Interviewer: A glutamate on one of the target's strands is ringed by a loop of the binder. What are these proteins?

The target, a probable chorismate pyruvate-lyase from Methylococcaceae: MESWVFERGSLTRRLKAACGADFNVRVIRQGFAHPFPDEALLLKLRSGRRALVREVELRSRERRLVLARSVLPAQTLKGAGRRLAHLGNRPLGEILFASRRPRRHGFEAALAEDRHWRPAVRAGSGSAGPVWGRRSLYSIAGRPLLVAEFFLPAVLSVPESA

The starting nanobody: QVQLVESGGSLVQPGGSLRLSCAASGRTFSTYTMGWFRQAPGKEREFVAAITLFGLLINYADSAKGRFTLSRDNTKNTVYLQMNSLKPDDTAVYYCAAFRSFSGSTNEEDYDYWGQGTQVTVSS

This is the structural model for those sequences.
């Protein structure tokens, strides 16, 4: 578990390598919405400002491995970050870790209790108890974005070195 | 389980300063978001400030913003609340609280572990 949570490089690339052709991304929702209060503070957004919110499942076949939430202010979707608005079913990590690697300005990981998850995040896990979450603050050309990832129990069935 | 012990509560004059400490024992301190809440007599407990695991986020209530500074020292398992420009309205029992998340929640129901409280009195 810790090897996945504290991955400093592309989590997506590592999961693809381990899962092979079974790896897929399912978009749960994407659109402009109000960030959570914490996210707005970290992104230095004024109260009431919307950002692009993208929620996906990183999967091996039908097994949900990671739930990911990204929050991208409108300013971050301009210039160097423009492709992040048009990901489709591609994982955000493909664009984020391309030839111009983003700066990670902040990283925190915690074992979060069930009540601290969104209800939808727990629904398919098949387990009770804490789930590891991590949150990273990135910048692209000096403009911020957030990525949060919640590691579901099924991720433990994936080889750590593929 | 984490155990929390507050200290530093005292009687101070209006305009004065005070530093509260919260020492944690038990599990690794760096896996907890730490918060301060306060309760004046006859009032509901209210959020003051919260600091996430390594301080990536520090969240202040409007009443604390600009006057209070929250910090943590993960090597000493301690969180500090520096309170400046104290007012009579700051008179309360101050509680340290914690929960395992990277969220800086303002909702006391999210906090799982609580200290006993320390009294701060601001009186002319």
């Amino acid at each position: 578990m810790e090897s996945w949570v504290f991955e400093r490089g592309s989590l997506t690339r590592r999961l693809k390598a381990a899962c092979g052709a079974d790896f897929n991304v399912r978009v749960i929702r994407q659109g402009f919405a109000h960030p959570f209060p914490d996210e707005a503070l970290l992104l230095k957004l004024r109260s009431g400002r919307r950002a692009l919110v993208r929620e996906v499942e990183l999967r091996s076949r039908e097994r949900r491995l990671v739930l990911a939430r990204s929050v991208l202010p409108a300013q971050t979707l301009k210039g160097a970050g423009r492709r992040l608005a048009h990901l489709g079913n591609r994982p955000l990590g493909e664009i984020l870790f391309a030839s111009r690697r983003p700066r990670r300005h902040g990283f925190e990981a915690a074992l979060a209790e069930d009540r601290h998850w969104r209800p939808a995040v727990r629904a398919g896990s098949g387990s009770a108890g804490p789930v590891w979450g991590r949150r990273s603050l990135y910048s692209i050309a000096g403009r911020p974005l957030l990525v949060a990832e919640f590691f579901l129990p099924a991720v433990l069935s994936v080889p750590e070195s593929a | 389980q984490v155990q929390l012990v507050e200290s530093g509560g005292s009687l101070v004059q209006p305009g004065g300063s005070l530093r509260l400490s919260c020492a944690a024992s038990g599990r690794t301190f760096s896996t907890y978001t730490m918060g301060w809440f306060r309760q004046a007599p006859g009032k509901e407990r209210e959020f003051v400030a919260a600091i996430t695991l390594f301080g990536l986020l520090i969240n202040y209530a409007d009443s604390a913003k600009g006057r209070f500074t929250l910090s943590r020292d993960n090597t000493k398992n301690t969180v500090y609340l520096q309170m400046n420009s104290l007012k009579p309205d700051d008179t309360a029992v101050y509680y340290c609280a914690a929960f395992r998340s990277f969220s800086g929640s303002t909702n006391e129901e999210d906090y799982d572990y609580w200290g006993q409280g320390t009294q701060v009195t601001v009186s002319s």

Designer: That is the target's Glu108, hydrogen-bonded to the binder's CDR2 loop, while CDR3 reaches toward the target's Arg115, His116 and Arg135. Numbering is sequential along each chain, rather than by an antibody scheme. All structures and binding outcomes here are computed estimates, with nothing measured. Each trial mutates the incumbent, the best binder so far.

Interviewer: The first trial is R100L/S105Y. Arg100 lies against the target's Leu111, and Ser105 grazes its Asp38. What happens?

Designer: The modelled interface deteriorates sharply, and no reliable pose emerges. Lost charge or added bulk could be responsible.

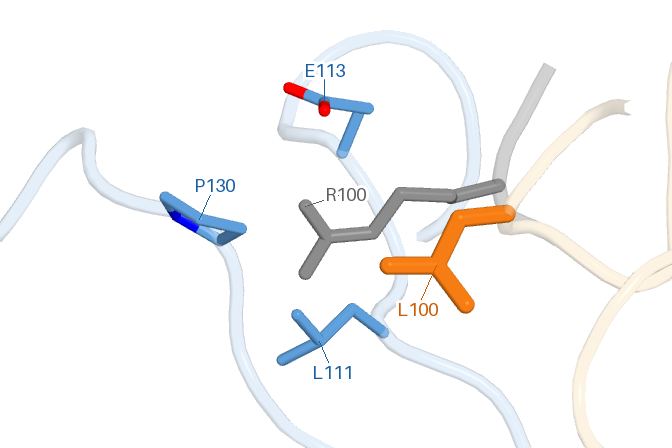
R100L near target Leu111, Glu113 and Pro130, with the old side chain gray, the new orange and target residues blue. The close-ups each come from a single predicted structure, whose polar contacts are dashed; the text goes by what most predictions agree on, which may be fewer bonds.

Interviewer: What about L57I? Leu57 rests on the target's helical Asp38, Leu41 and Leu42.

Designer: It is expected to hurt badly, leaving the placement uncertain. Isoleucine is equally hydrophobic but branches nearer the backbone, so shape probably matters.

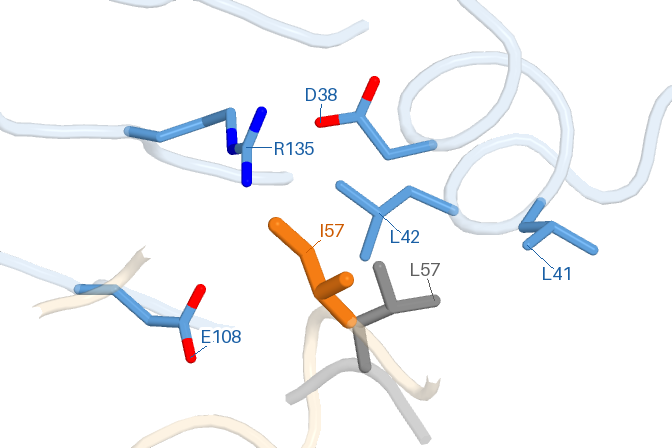
L57I near target Asp38, Leu41 and Leu42.

Interviewer: F54P/L57P changes that same leucine, plus Phe54, whose backbone bonds to the target's Glu108.

Designer: The modelled interface deteriorates severely, with no dependable pose. Proline lacks a backbone NH and restricts the chain, so either mutation might distort CDR2.

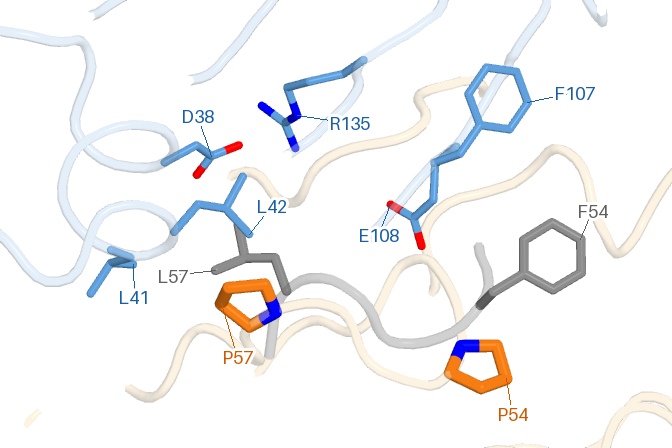
F54P/L57P laid onto the earlier pose, near target Leu41, Leu42 and Glu108.

Interviewer: And L56S? Leu56 touches the target's Leu42, Gly106 and Glu108, bonding to the last through its backbone.

Designer: Expect it to hurt greatly. The binder finds no clear position, perhaps because small, polar serine cannot fill leucine's space.

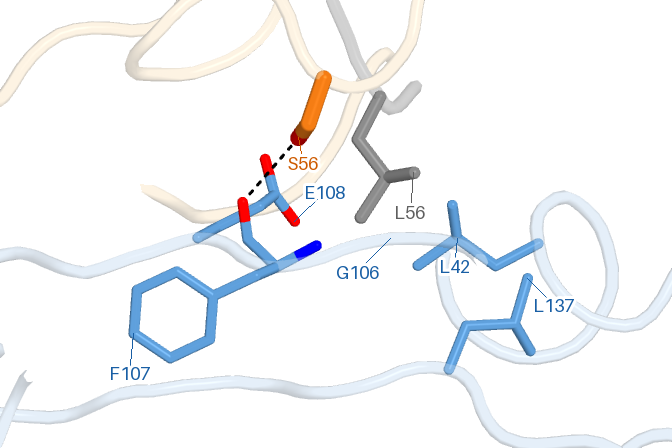
L56S near target Leu42, Gly106 and Glu108.

Interviewer: In F99H/F102E, Phe99 starts against the target's His116. Phe102 covers its Gly133, Arg134, Arg135 and Phe150, with a backbone bond to Arg135.

Designer: A steep deterioration of the modelled interface follows, without a trustworthy pose. Burying glutamate where a ring sat is plausibly costly, though His99 may contribute.

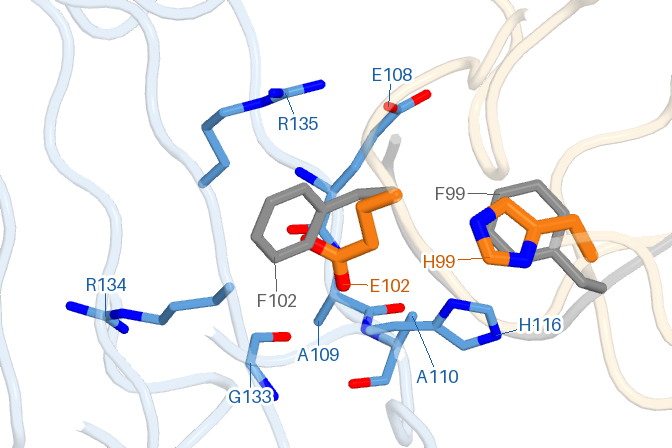
F99H/F102E laid onto the earlier pose, near target His116, Arg134 and Arg135.

Interviewer: How does L53P fare? Leu53 contacts the target's Ala110 and Glu108, including a backbone bond to the glutamate.

Designer: The modelled interface improves, making this the incumbent. Pro53 only brushes the target's Glu108 and Ala109, and the binder's Ser103 loses its bond to target Asp38. However, the binder's Phe54 now settles against target Phe107 and Glu108. Proline may hold the loop in a useful shape.

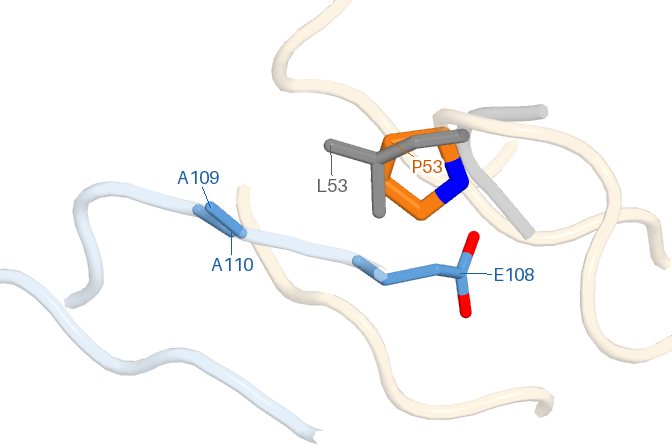
L53P near target Glu108, Ala109 and Ala110.

Interviewer: Next is G55T, at a glycine whose backbone bonds to the target's Glu108.

Designer: It is expected to hurt considerably. Thr55 loses that bond and hardly reaches the glutamate. The turn may need backbone angles that glycine adopts easily and threonine resists.

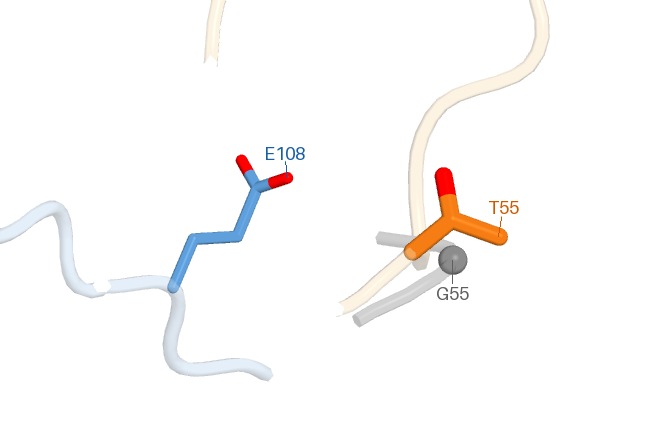
G55T beside target Glu108.

Interviewer: Take L56H/F102D. Leu56 meets the target's Leu42, Gly106 and Glu108; Phe102 spans its Gly133 to Arg135, Phe150, Glu108 and Ala120.

Designer: The modelled interface deteriorates drastically, and the pose is unresolved. Both positions trade hydrophobic packing for polarity, and either could be the cause.

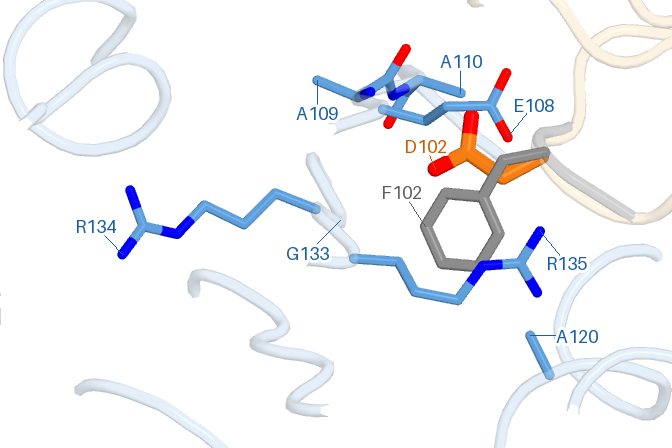
F102D laid onto the earlier pose, near target Glu108, Arg134 and Arg135.

Interviewer: What of N59F/N107T? Asn59 leans on the target's Leu41, while Asn107 has no lasting contact.

Designer: Together they are expected to help, and both join the incumbent. Phe59 gives that leucine a plausibly better hydrophobic partner; Thr107 stays clear. The binder's Arg100 leaves target Leu111 for a salt bridge and backbone bond with Glu113, and binder Gly55 loses its bond to target Glu108. Neither mutation can be credited alone.

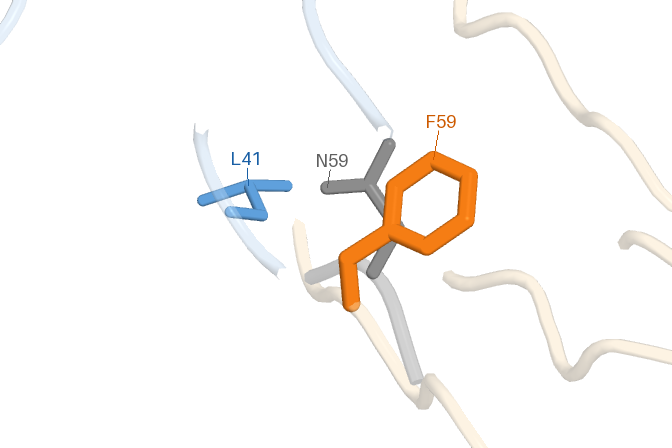
N59F beside target Leu41.

Interviewer: Now L56V, shortening the leucine that lies on the target's Leu42, Gly106 and Glu108.

Designer: The modelled interface deteriorates markedly. Val56 keeps the backbone bond but no longer reaches target Leu42, suggesting it is too short. The binder's Phe99 and Ser101 also slip off target His116.

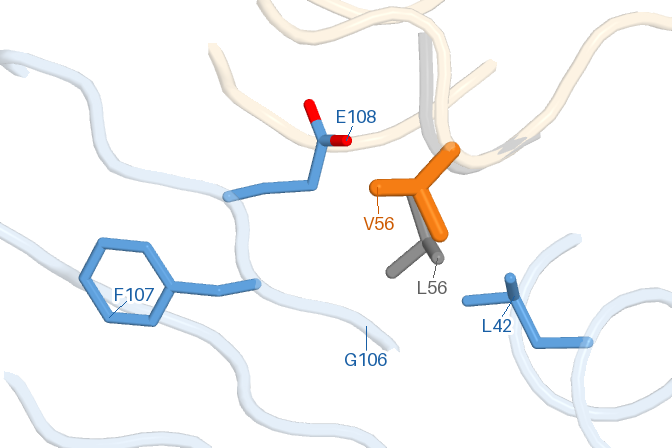
L56V near target Leu42, Gly106 and Glu108.

Interviewer: And F102K/S103T? Phe102 covers the target's Gly133 to Arg135, Ala148 and Phe150; Ser103 skims its Asp38 and Arg135.

Designer: The pair is expected to hurt heavily. The binder adopts a different pose, with Lys102 scarcely meeting target Glu108 and Ala109, and Thr103 against Ala110 and Trp132. Losing the ring may remove an anchor, although threonine's part is unknown.

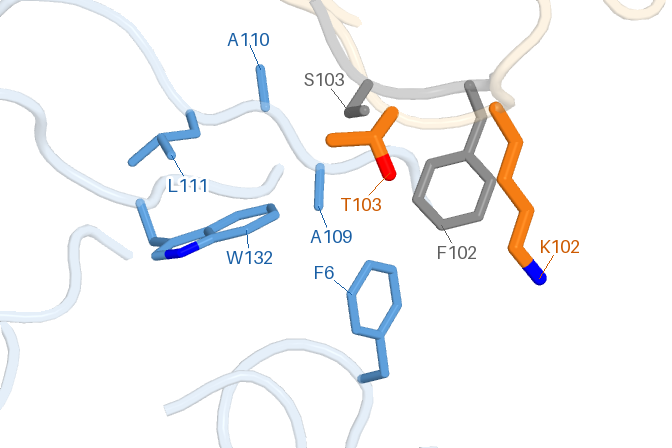
F102K/S103T with the old binder laid onto the new pose, near target Ala109, Ala110 and Trp132.

Interviewer: Consider F99L/G104L. Phe99 touches the target's His116, and Gly104 bonds to its Asp38 through the backbone.

Designer: Here the modelled interface improves, and the incumbent takes both. Each leucine keeps its predecessor's contact. The binder's Phe102 gains target Glu108, while binder Asp112 stops resting on target His116. These small shifts don't clearly explain the gain.

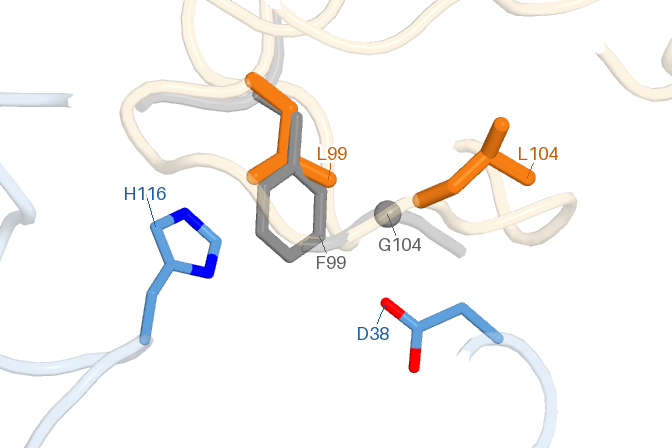
F99L/G104L near target His116 and Asp38.

Interviewer: L56F enlarges the side chain facing the target's Leu42, Gly106 and Glu108. What follows?

Designer: It is expected to hurt substantially. Phe56 retains those contacts and adds target Leu137, but the binder's Ser30 loses its bond to target Leu111, and binder Glu109 and Asp110 lose theirs to target Arg115. The ring may nudge the whole binder out of position.

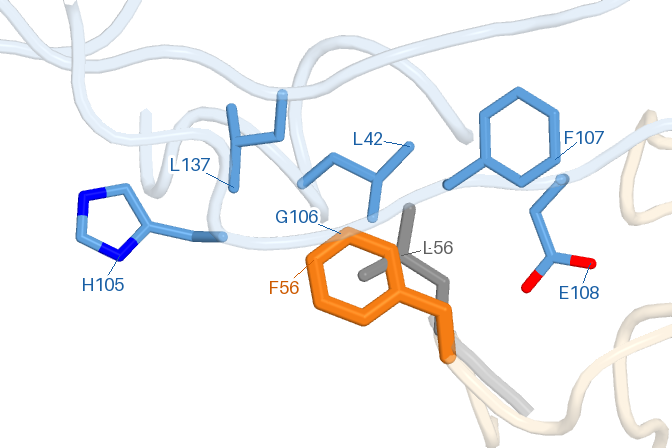
L56F near target Leu42, Glu108 and Leu137.

Interviewer: How about F59G/L99F? Phe59 sits on the target's Leu41, Leu99 on its His116.

Designer: The modelled interface deteriorates, though not drastically. Gly59 loses steady contact, while the restored Phe99 still meets the histidine. The binder's Ser30 and Asp110 lose their bonds to target Leu111 and Arg115. Uncovering target Leu41 is a plausible cost, but the reversion could matter too.

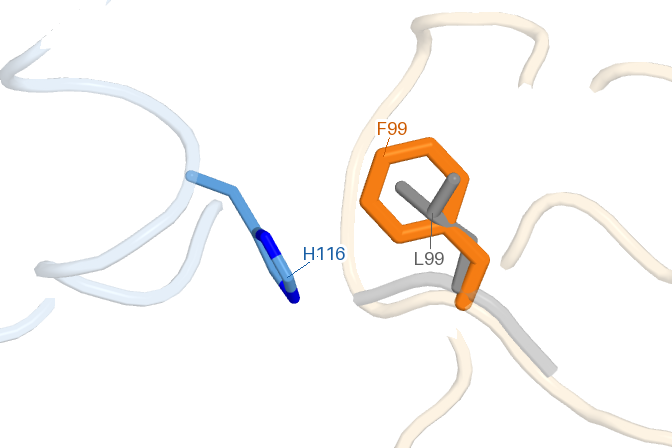
L99F beside target His116.

Interviewer: Then F54D. Phe54 now nestles among the target's Phe6, Phe107, Glu108 and Ala109, with a backbone bond to the glutamate.

Designer: That should hurt severely; no convincing pose remains. Aspartate probably sacrifices aromatic packing while bringing negative charge near the glutamate.

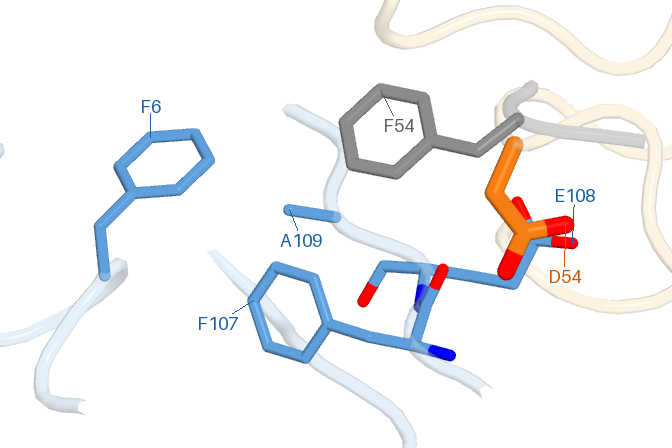
F54D laid onto the earlier pose, near target Phe6, Phe107 and Glu108.

Interviewer: L56D/L57S replaces the adjacent leucines, which between them cover the target's Asp38, Leu41, Leu42, Gly106 and Glu108.

Designer: The modelled interface deteriorates greatly, and the binder's position becomes uncertain. Short, polar side chains presumably suit this patch of leucines and acids poorly.

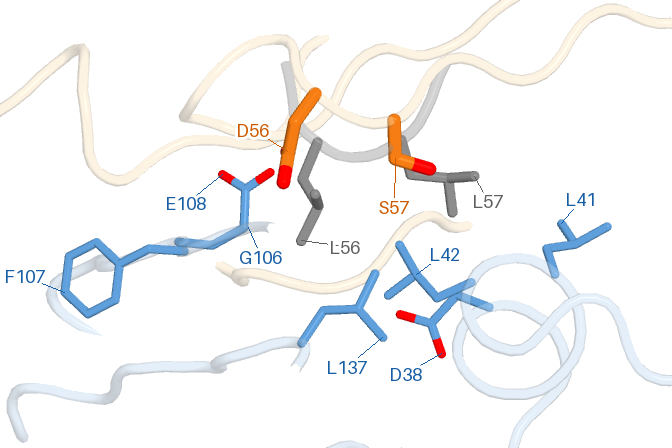
L56D/L57S laid onto the earlier pose, near target Leu41, Leu42 and Glu108.

Interviewer: What if ring and leucine swap, in F54L/L56F? Phe54 touches the target's Phe6 and Phe107 to Ala109; Leu56 touches its Leu42, Gly106 and Glu108.

Designer: The swap is expected to hurt a great deal. Leu54 keeps only target Glu108, while Phe56 gains Phe107 but loses Leu42 and its backbone bond. The two sites seem to need different shapes, though L56F alone is already damaging in the model.

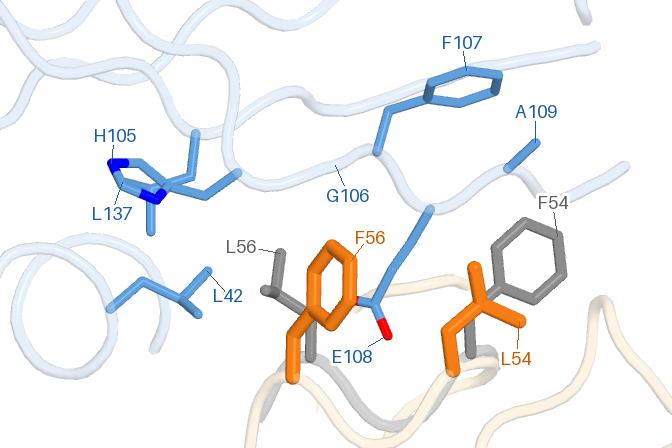
F54L/L56F near target Leu42, Phe107 and Glu108.

Interviewer: And E109D? The binder's Glu109 bonds through its backbone to the target's Arg115.

Designer: The modelled interface is essentially unchanged, so the incumbent stands. Asp109 keeps the bond, and the binder's Asp110 adds one to target His116. A backbone contact probably depends little on side-chain length.

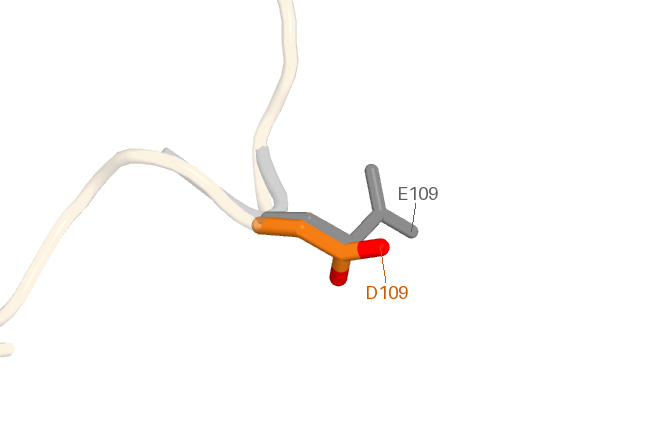
E109D, with no target residue close enough to draw.

Interviewer: Which design comes out best overall?

Designer: The one carrying L53P/N59F/F99L/G104L/N107T. Its modelled interface is far better than the starting one, and confidently predicted.

Its sequence: QVQLVESGGSLVQPGGSLRLSCAASGRTFSTYTMGWFRQAPGKEREFVAAITPFGLLIFYADSAKGRFTLSRDNTKNTVYLQMNSLKPDDTAVYYCAALRSFSLSTTEEDYDYWGQGTQVTVSS

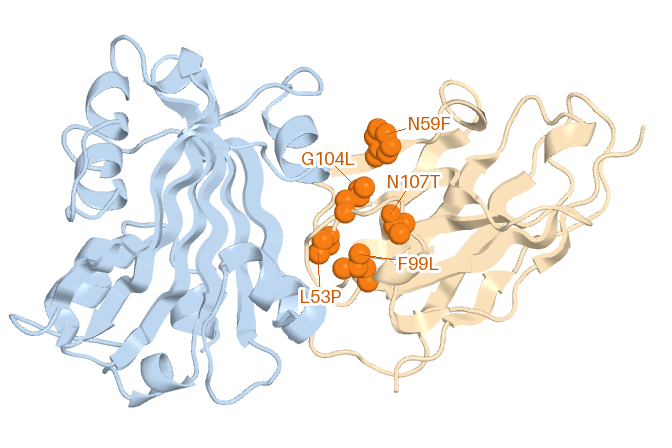
The final complex, target pale blue and binder pale orange, with side chains that differ from the start as orange spheres.

Interviewer: So what does this target want from a binder?

Designer: The predictions favor a CDR2 that holds the target's Glu108 through Thr52 and the backbone of residues 54 and 56, shaped by Pro53 and Gly55. They favor an aromatic Phe54 against target Phe6 and Phe107, and leucine specifically at 56 and 57, against the target's Leu41 and Leu42 patch. Binder Phe59 appears useful there too, though it is never tested alone.

In CDR3, the favored design lays Phe102 across target Gly133 to Arg135 and Phe150, and Leu99 against His116. Binder Arg100 pairs with target Glu113, and binder Asp112 with target Arg115. Support for these individual choices is weaker, coming from paired mutations or contacts alone.

The predictions argue against polar or charged replacements at binder positions 54, 56 and probably 102, against branching near the backbone at 55 to 57, and against a ring at 56.